Tuning a nanobody against a Vibrio HPt domain-containing protein

The target, an HPt domain-containing protein from Vibrio: MIDLTHFWNAADHDPVLAQQLAEMYIDTVQQTAAQVDDALNNDDRHMICELVHRLKGSTAILGFSQQQSTLDELYQYSKSATMIELTSMPHDIQTLLSPILDRLRREFTE

The starting nanobody, numbered sequentially along its chain: DVQLVESGGGLVQPGGSLRLSCAASESISSINIMAWYRQGPGEQRELVAVIDPDDPPSYADSVKGRFTISRDNAKNMVYLLMSNLRPEDTAVYYCNRFYGRPWGQGTQVTVSS

Co-folded model of the target and the binder:
Amino acid sequence: MIDLTHFWNAADHDPVLAQQLAEMYIDTVQQTAAQVDDALNNDDRHMICELVHRLKGSTAILGFSQQQSTLDELYQYSKSATMIELTSMPHDIQTLLSPILDRLRREFTE
Amino acid sequence: DVQLVESGGGLVQPGGSLRLSCAASESISSINIMAWYRQGPGEQRELVAVIDPDDPPSYADSVKGRFTISRDNAKNMVYLLMSNLRPEDTAVYYCNRFYGRPWGQGTQVTVSS
């Protein structure tokens, strides 16, 4: 089960802020996957790398440190893989982060 | 490079179960993140499950609740237990370290009545 201790610290133990951060993060992940898909259609590796890098930062700010290592591996992959290999990345981003997303939805938006 | 050999695939009816195995040629204890992928006919390879020793496993939405990834470092094995199988699970299944290379031959799973 995803530990929310650091997330609550990031939310300053404020339930209203926690809900807002959870909703913003869920939206950020969905938008990032869509933006990676757009960057793939434009053959834009630099944008893909930037989007993954920003997602790492957003996830770290909210205290999900273990997903940081898998996101770092994804970031390294975005720099070295072929554009054909990267076509699965929008799916892979959502799969990788699904434990966080499911936990936040269950806790704050249901 | 660690070589990974997938096995345990086969033909199974809808609702059935299979356990896939992935044997490593060397110790996998130093490899933190292992994964199963699959590639259906005419589709790109997609991530199905990820196992990190320190976190709960991650699963694609399409298999959540039906598949279980596990690893046994002492035996150099990674497993995928698949239950309540559906025709759309038909694919070649591959094991690898997270975004690793090279890919093995995979193991074919066919779900058909």
């Amino acid at each position: 089960m995803i530990d929310l201790t650091h997330f609550w610290n990031a939310a300053d133990h404020d339930p209203v802020l926690a809900q807002q951060l959870a909703e913003m993060y869920i939206d950020t992940v969905q938008q990032t996957a869509a933006q990676v898909d757009d960057a793939l259609n434009n053959d834009d590796r630099h944008m893909i790398c930037e989007l993954v890098h920003r997602l790492k930062g957003s996830t770290a700010i909210l205290g999900f440190s273990q997903q940081q290592s898998t996101l770092d591996e994804l970031y390294q992959y975005s720099k070295s893989a072929t554009m054909i290999e990267l076509t699965s990345m929008p799916h892979d981003i959502q799969t990788l982060l699904s434990p966080i997303l499911d936990r936040l939805r269950r806790e704050f938006t249901e | 490079d660690v070589q990974l050999v997938e096995s345990g695939g086969g033909l199974v009816q809808p609702g059935g179960s299979l356990r896939l195995s992935c044997a490593a040629s060397e110790s996998i204890s130093s490899i933190n993140i292992m994964a199963w992928y699959r590639q259906g006919p005419g589709e790109q390879r997609e991530l199905v499950a990820v196992i990190d020793p320190d976190d709960p496993p991650s699963y694609a939405d399409s298999v959540k609740g039906r598949f279980t990834i596990s690893r046994d470092n002492a035996k150099n094995m990674v497993y995928l237990l698949m239950s309540n199988l559906r025709p759309e699970d038909t694919a070649v299944y591959y094991c690898n370290r997270f975004y690793g290379r090279p890919w093995g031959q995979g193991t074919q799973v066919t779900v058909s009545s």

Every structure and binding outcome here is a computed prediction, and none has been measured.

1. The first mutation is I33L, in the nanobody's CDR1, where Ile33 rests against the target's Thr70. In simulations of the complex, the variant is predicted to bind less favorably than the starting design, which remains the baseline. No reliable pose emerges, so the cause is uncertain. Leucine is the same size as isoleucine but branches farther from the backbone, which may suit this spot less well.

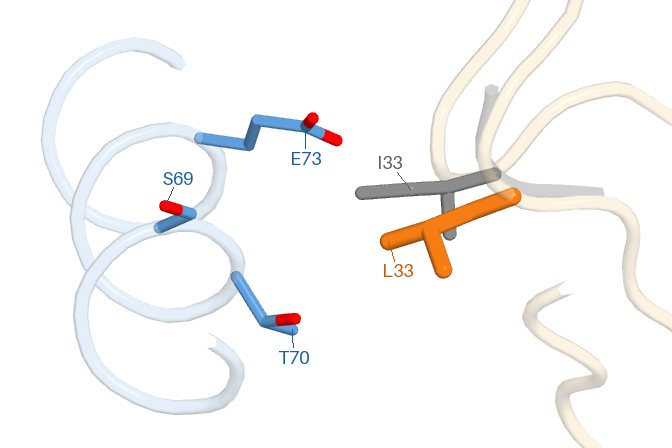
I33L near target Ser69, Thr70 and Glu73, with the old side chain gray, the new one orange and the target's residues blue. Throughout, dashed lines are the polar contacts of just the one model drawn; the text follows the consensus of the predictions, so the two can differ.

2. Next is Y99W, in CDR3. The binder's Tyr99 lies against target Leu74 and Tyr77 and hydrogen-bonds to Asp92. On this prediction, the mutation would weaken binding. The variant's placement is unresolved, but tryptophan is bulkier and lacks the hydroxyl, so it may struggle to keep both the packing and the bond.

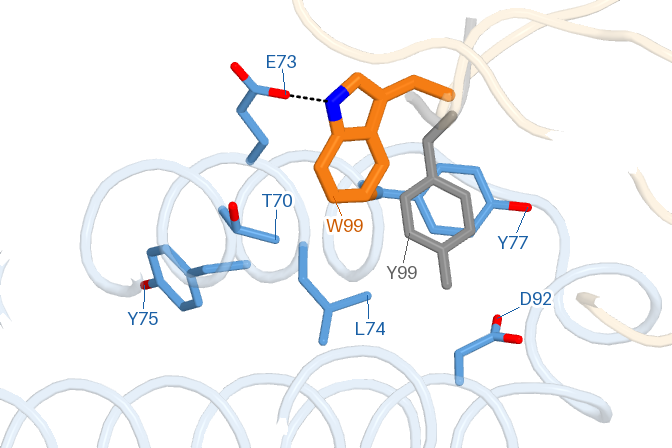
Y99W among target residues including Leu74, Tyr77 and Asp92.

3. This round pairs D52E with Y99I. Asp52, in CDR2, only grazes the target's Ser69 and Thr70, while Tyr99 engages Leu74, Tyr77 and Asp92. The predicted result is a setback. There is no dependable model of the complex, and either mutation could be responsible, though isoleucine offers neither tyrosine's ring nor its hydrogen bond.

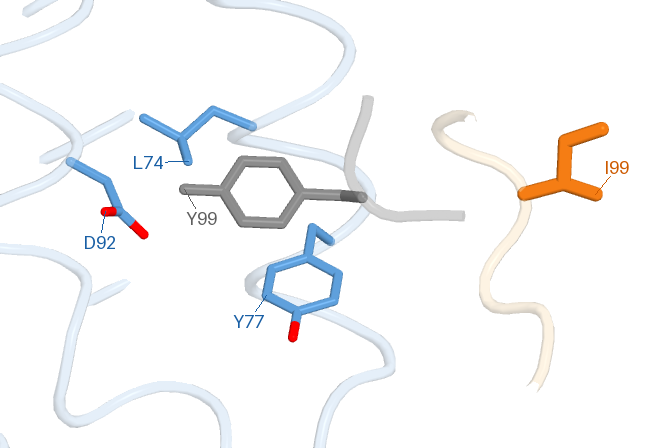
Y99I laid onto the baseline's pose, beside target Leu74, Tyr77 and Asp92.

4. Y99F removes just the hydroxyl from the tyrosine that sits on target Leu74 and Tyr77 and bonds to Asp92. The variant's modelled binding is less favorable than the baseline's. Its pose is uncertain, but the chemical comparison is clean: the ring is still there, so the hydroxyl, and probably its bond to Asp92, appears to matter.

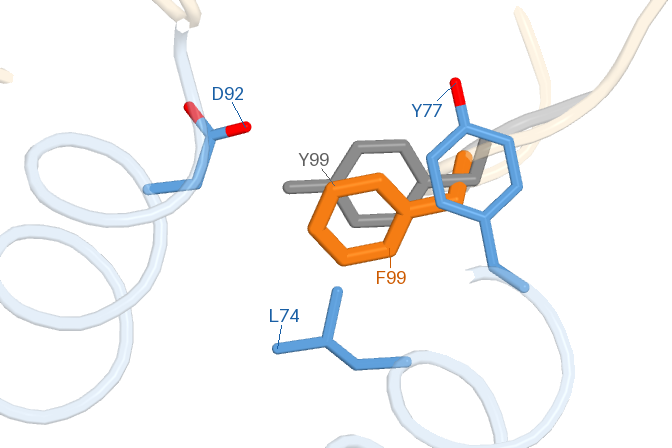
Y99F with target Leu74, Tyr77 and Asp92.

5. Now S58H is combined with Y99W. Ser58, in CDR2, hydrogen-bonds to the backbone of target Leu96 and touches Pro99; the binder's Tyr99 has its contacts with Leu74, Tyr77 and Asp92. Binding is predicted to be weaker, and the variant finds no convincing placement. Y99W already fares worse alone, so this says little about histidine except that it fails to rescue the tryptophan.

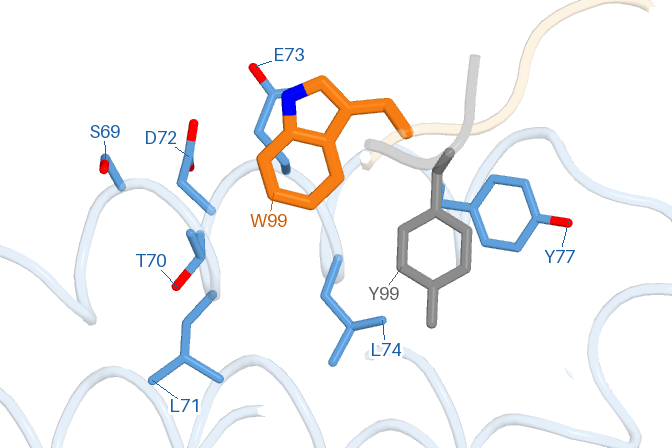
Y99W from this pair, laid onto the baseline's pose near target Thr70, Glu73, Leu74 and Tyr77.

6. F98W enlarges the CDR3 ring that nestles against the target's Thr70, Glu73 and Leu96. The computed verdict is a setback. With no trustworthy pose to inspect, one guess is that the space among these helical residues is too tight for tryptophan's double ring.

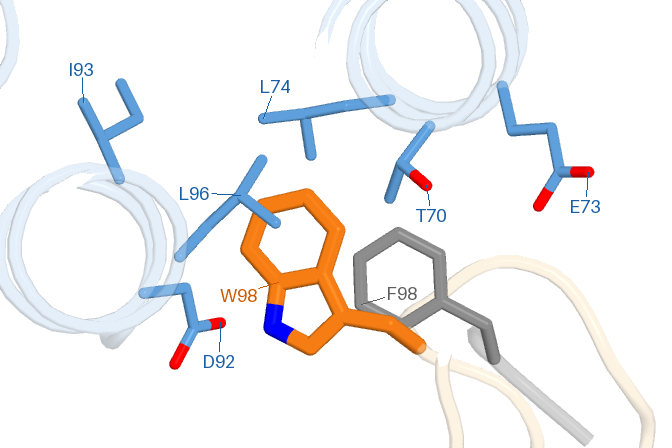
F98W near target Thr70, Glu73, Leu74 and Leu96.

7. Here D54N joins F98W. Asp54, in CDR2, has no lasting contact with the target, whereas Phe98 meets Thr70, Glu73 and Leu96. The variant is predicted to bind less favorably than the baseline and settles into no clear arrangement. The tryptophan could account for that by itself, and removing the charge at position 54 does not make up for it.

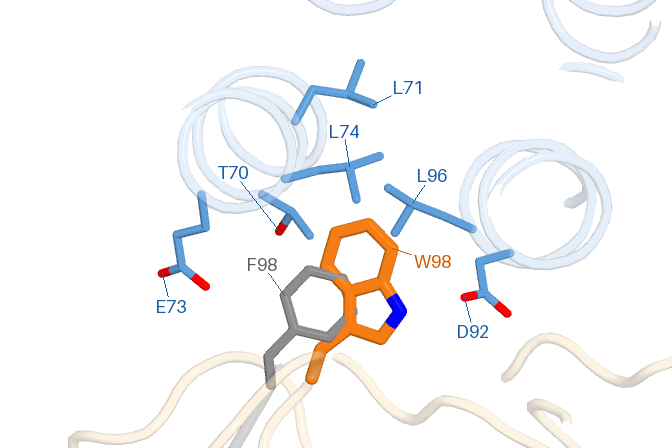
F98W from this pair, with target Thr70, Glu73, Leu74 and Leu96.

8. S58W puts the largest side chain in place of the small serine that bonds to the target's Leu96 backbone and touches Pro99. The prediction is weaker binding. The pose is again doubtful, but a serine reaching the target's main chain implies a close approach, probably with little room for an indole.

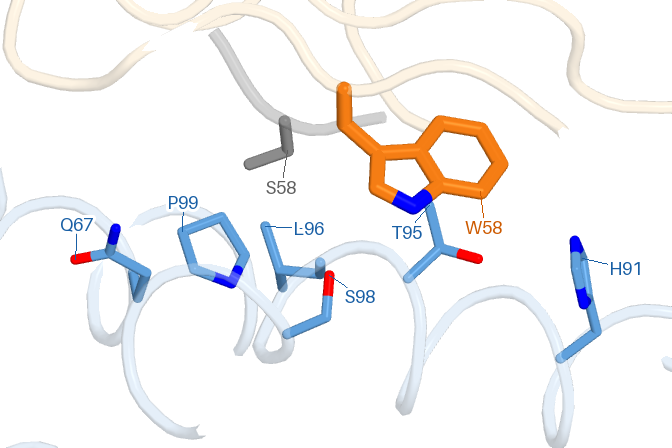
S58W near target Thr95, Leu96, Ser98 and Pro99.

9. D54Q and S58Y come together, changing an aspartate with no steady partner and the serine beside target Leu96 and Pro99. The modelled outcome is a setback, without a credible pose. The two effects cannot be separated, but crowding at position 58 would fit: tyrosine has a hydroxyl, yet holds it much farther out than serine does.

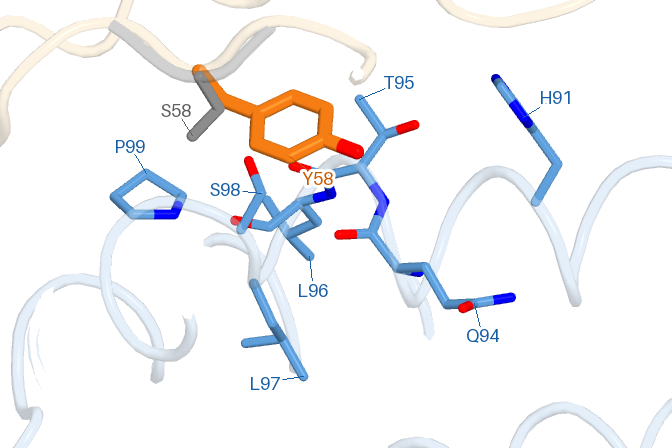
S58Y laid onto the baseline's pose, near target Thr95, Leu96 and Pro99.

10. D52F swaps the aspartate that brushes target Ser69 and Thr70 for an aromatic ring. This variant is predicted to bind far more favorably, and it becomes the baseline. Phe52 packs against the target's Gln66, Gln67 and Leu96, probably turning an underused, charged position into useful buried surface. The wider interface shifts too. The backbones of binder Arg45, Leu47 and Asp54 gain hydrogen bonds to target Ser88, Asp92 and Gln66, respectively. Meanwhile binder Gln44 and Tyr59 lose their bonds to Thr87 and Ser98, and Phe98 leaves Glu73.

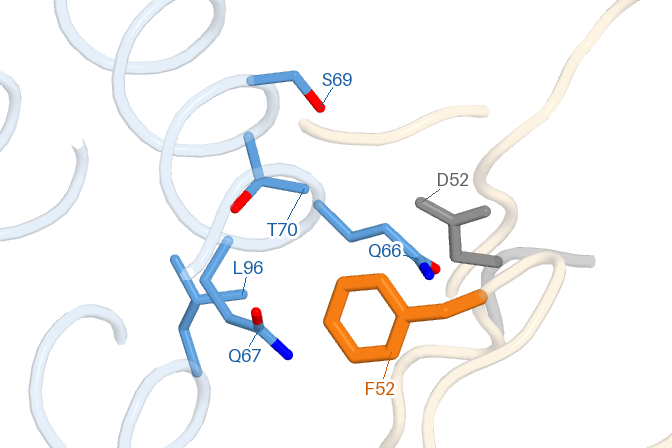
D52F with target Gln66, Gln67, Ser69, Thr70 and Leu96.

11. The next pair is P57D and F98L. Pro57, in CDR2, hardly reaches the target's Pro99, and Phe98 now lies against Thr70, Leu74 and Leu96. On this prediction, binding would be stronger, so both mutations carry forward. Asp57 remains marginal, while Leu98 contacts target Glu73 and Leu96. Binder Leu47 also reaches Leu96 as Phe52 lets go of it, Ser58 bonds to the Thr95 backbone, and Asp54 loses its bond to Gln66. A smaller side chain at 98 may let the surfaces settle together, or removing proline may relax CDR2; neither mutation can claim the credit alone.

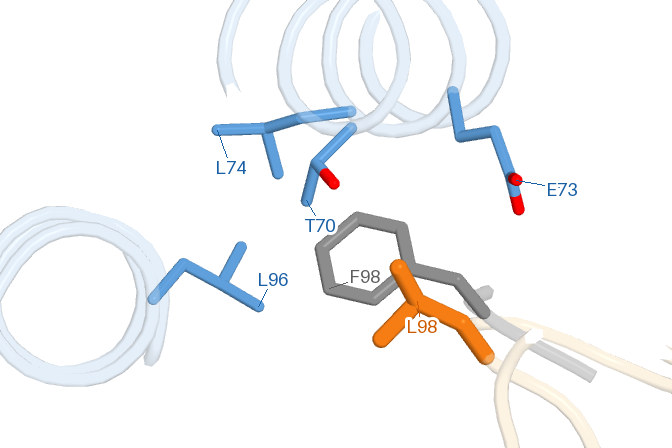
F98L with target Thr70, Glu73, Leu74 and Leu96.

12. L98I and Y99D alter neighbors in CDR3. Leu98 touches target Glu73 and Leu96, and Tyr99 packs against Leu74, Tyr77 and Asp92 while bonding to the last. The predicted result is a large setback, with no reliable pose. Aspartate would strip away the ring and bring a negative charge near the target's Asp92, a plausible cause, although isoleucine's different branching may contribute.

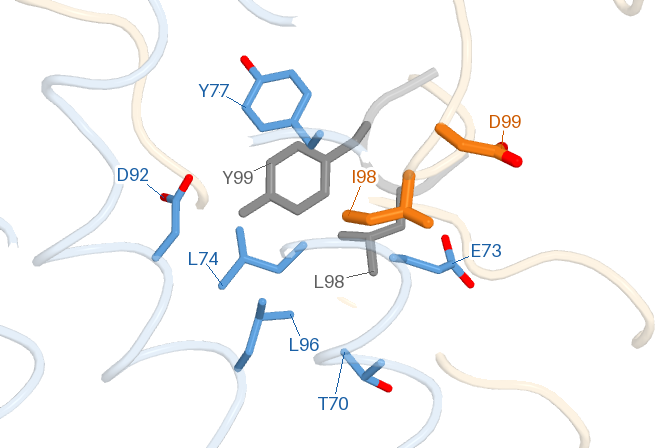
Y99D and L98I laid onto the baseline's pose, near target Glu73, Leu74, Tyr77, Asp92 and Leu96.

13. This round tries L98F with R101G. Leu98 sits against target Glu73 and Leu96, and Arg101, also in CDR3, forms a salt bridge with Glu85. The variant's computed binding is far less favorable than the baseline's. Phe98 keeps leucine's partners and adds Thr70, but Gly101 makes no steady contact. Losing the salt bridge is a likely cost, and glycine may loosen the loop, though the restored phenylalanine could share the blame.

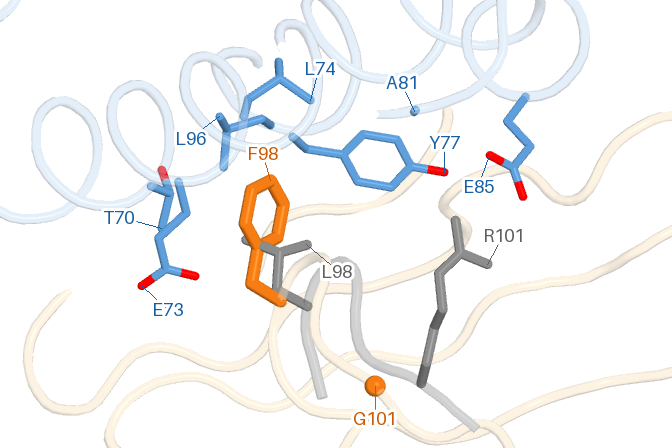
L98F and R101G near target Thr70, Glu73, Glu85 and Leu96.

14. D55G removes a CDR2 side chain that touches the target's Ile2 and Gln66 and hydrogen-bonds to Gln67. Binding is expected to weaken. Gly55 manages only a backbone bond to Gln66, and binder Ser58 loses its bond to the Thr95 backbone. Binder Gln44 gains bonds to Ile84 and Thr87, but these apparently do not replace the aspartate's packing and polar contact.

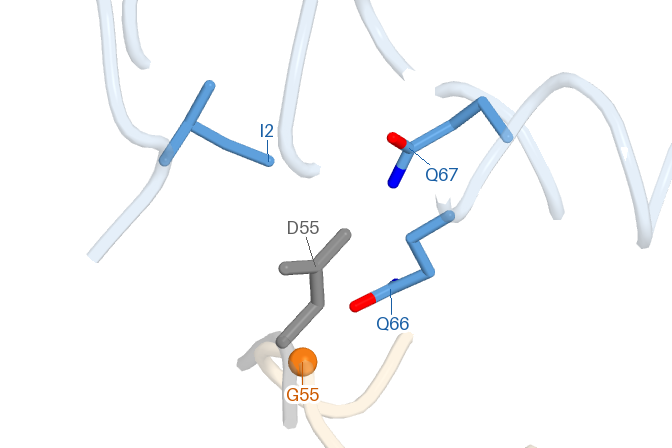
D55G with target Ile2, Gln66 and Gln67.

15. P53K replaces a CDR2 proline that only skims target Gln66. In the model, this is a setback. Lys53 finds no stable partner, and although binder Asn32 and Ile33 pick up Ser69 and Thr70, Phe52 slips off Gln66. The framework residues Gln44 and Glu46 also lose touch with target Ile84 and His91. Proline's rigidity may be helping to hold the loop in position.

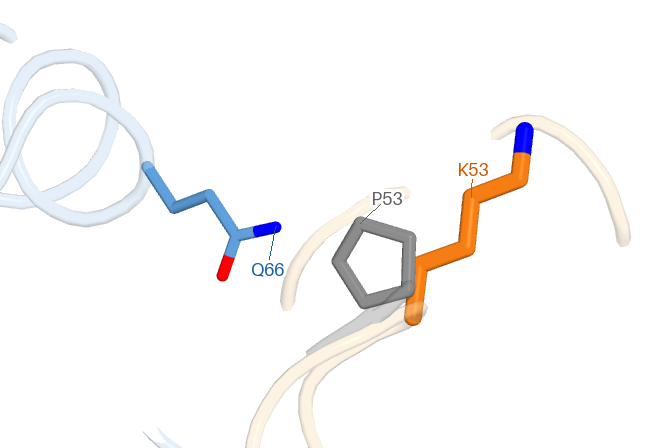
P53K beside target Gln66.

16. G100K adds a long, positively charged side chain in CDR3, where Gly100 has no steady contact with the target. The variant is predicted to bind more favorably, and it becomes the baseline. Lys100 forms a salt bridge with target Glu73, the likeliest source of the gain, since it gives an exposed acid a complementary partner. Binder Pro53 and Asp55 also add contacts with Gln66, and Ser58 bonds to the Leu96 backbone, while Leu98 loses contact with Leu96.

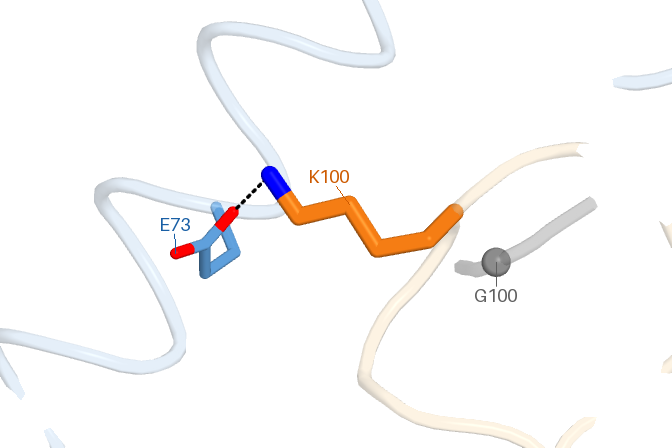
G100K with target Glu73.

17. S58E and L98R introduce opposite charges at separate sites. Ser58 bonds to the backbone of target Thr95 and Leu96 and touches Pro99, while Leu98 rests on Thr70 and Glu73. On this prediction, binding would be much weaker, and the variant has no well-defined pose. Glutamate cannot donate a hydrogen bond to a backbone carbonyl as serine can, and arginine may be too long for its site despite the nearby Glu73. Either could explain the loss.

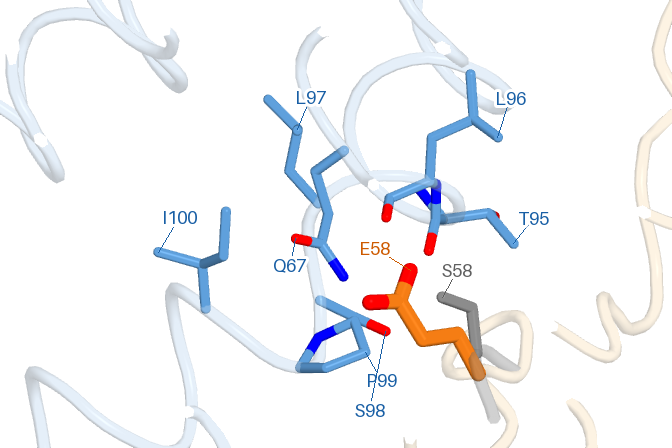
S58E laid onto the baseline's pose, near target Thr95, Leu96 and Pro99.

The best design overall is the one from round 16, carrying D52F, P57D, F98L and G100K. It is predicted to bind far better than the start, with a confidently modelled interface.

Its sequence: DVQLVESGGGLVQPGGSLRLSCAASESISSINIMAWYRQGPGEQRELVAVIFPDDPDSYADSVKGRFTISRDNAKNMVYLLMSNLRPEDTAVYYCNRLYKRPWGQGTQVTVSS

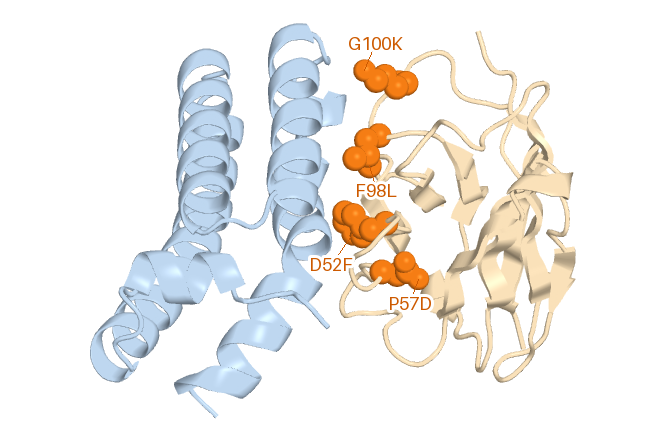
The final complex, with the target pale blue, the binder pale orange and the side chains that differ from the start as orange spheres.

So what does this target want? In CDR2, the predictions favor an aromatic ring at binder position 52, against target Gln66 and Thr70. Around it, they favor proline at 53, aspartate at 55 to bond with Gln66 and Gln67, and a small hydrogen-bonding serine at 58 for the backbone of Thr95 and Leu96.

In CDR3, they favor a moderately sized hydrophobic residue at 98, with the caveat that leucine arrives together with Asp57. Position 99 suits tyrosine, whose ring covers target Leu74 and Tyr77 and whose hydroxyl can reach Asp92. Positive side chains at 100 and 101 match the target's Glu73 and Glu85, with the cleaner evidence at 100.

The framework carries part of the modelled interface too. Binder residues 44 to 47 lie along the target's helical stretch from Ile84 to Leu96, and Lys64 pairs with Asp102, though no round mutates them.

The predictions argue against bulk at 58, tryptophan at 98, leucine in place of Ile33, and trading away Pro53, Asp55 or Tyr99. New charges at 58 or 98 and glycine at 101 also look risky, although they appear only in pairs of mutations. The clearest predicted gains come from giving an underused position a side chain that complements the target surface beside it.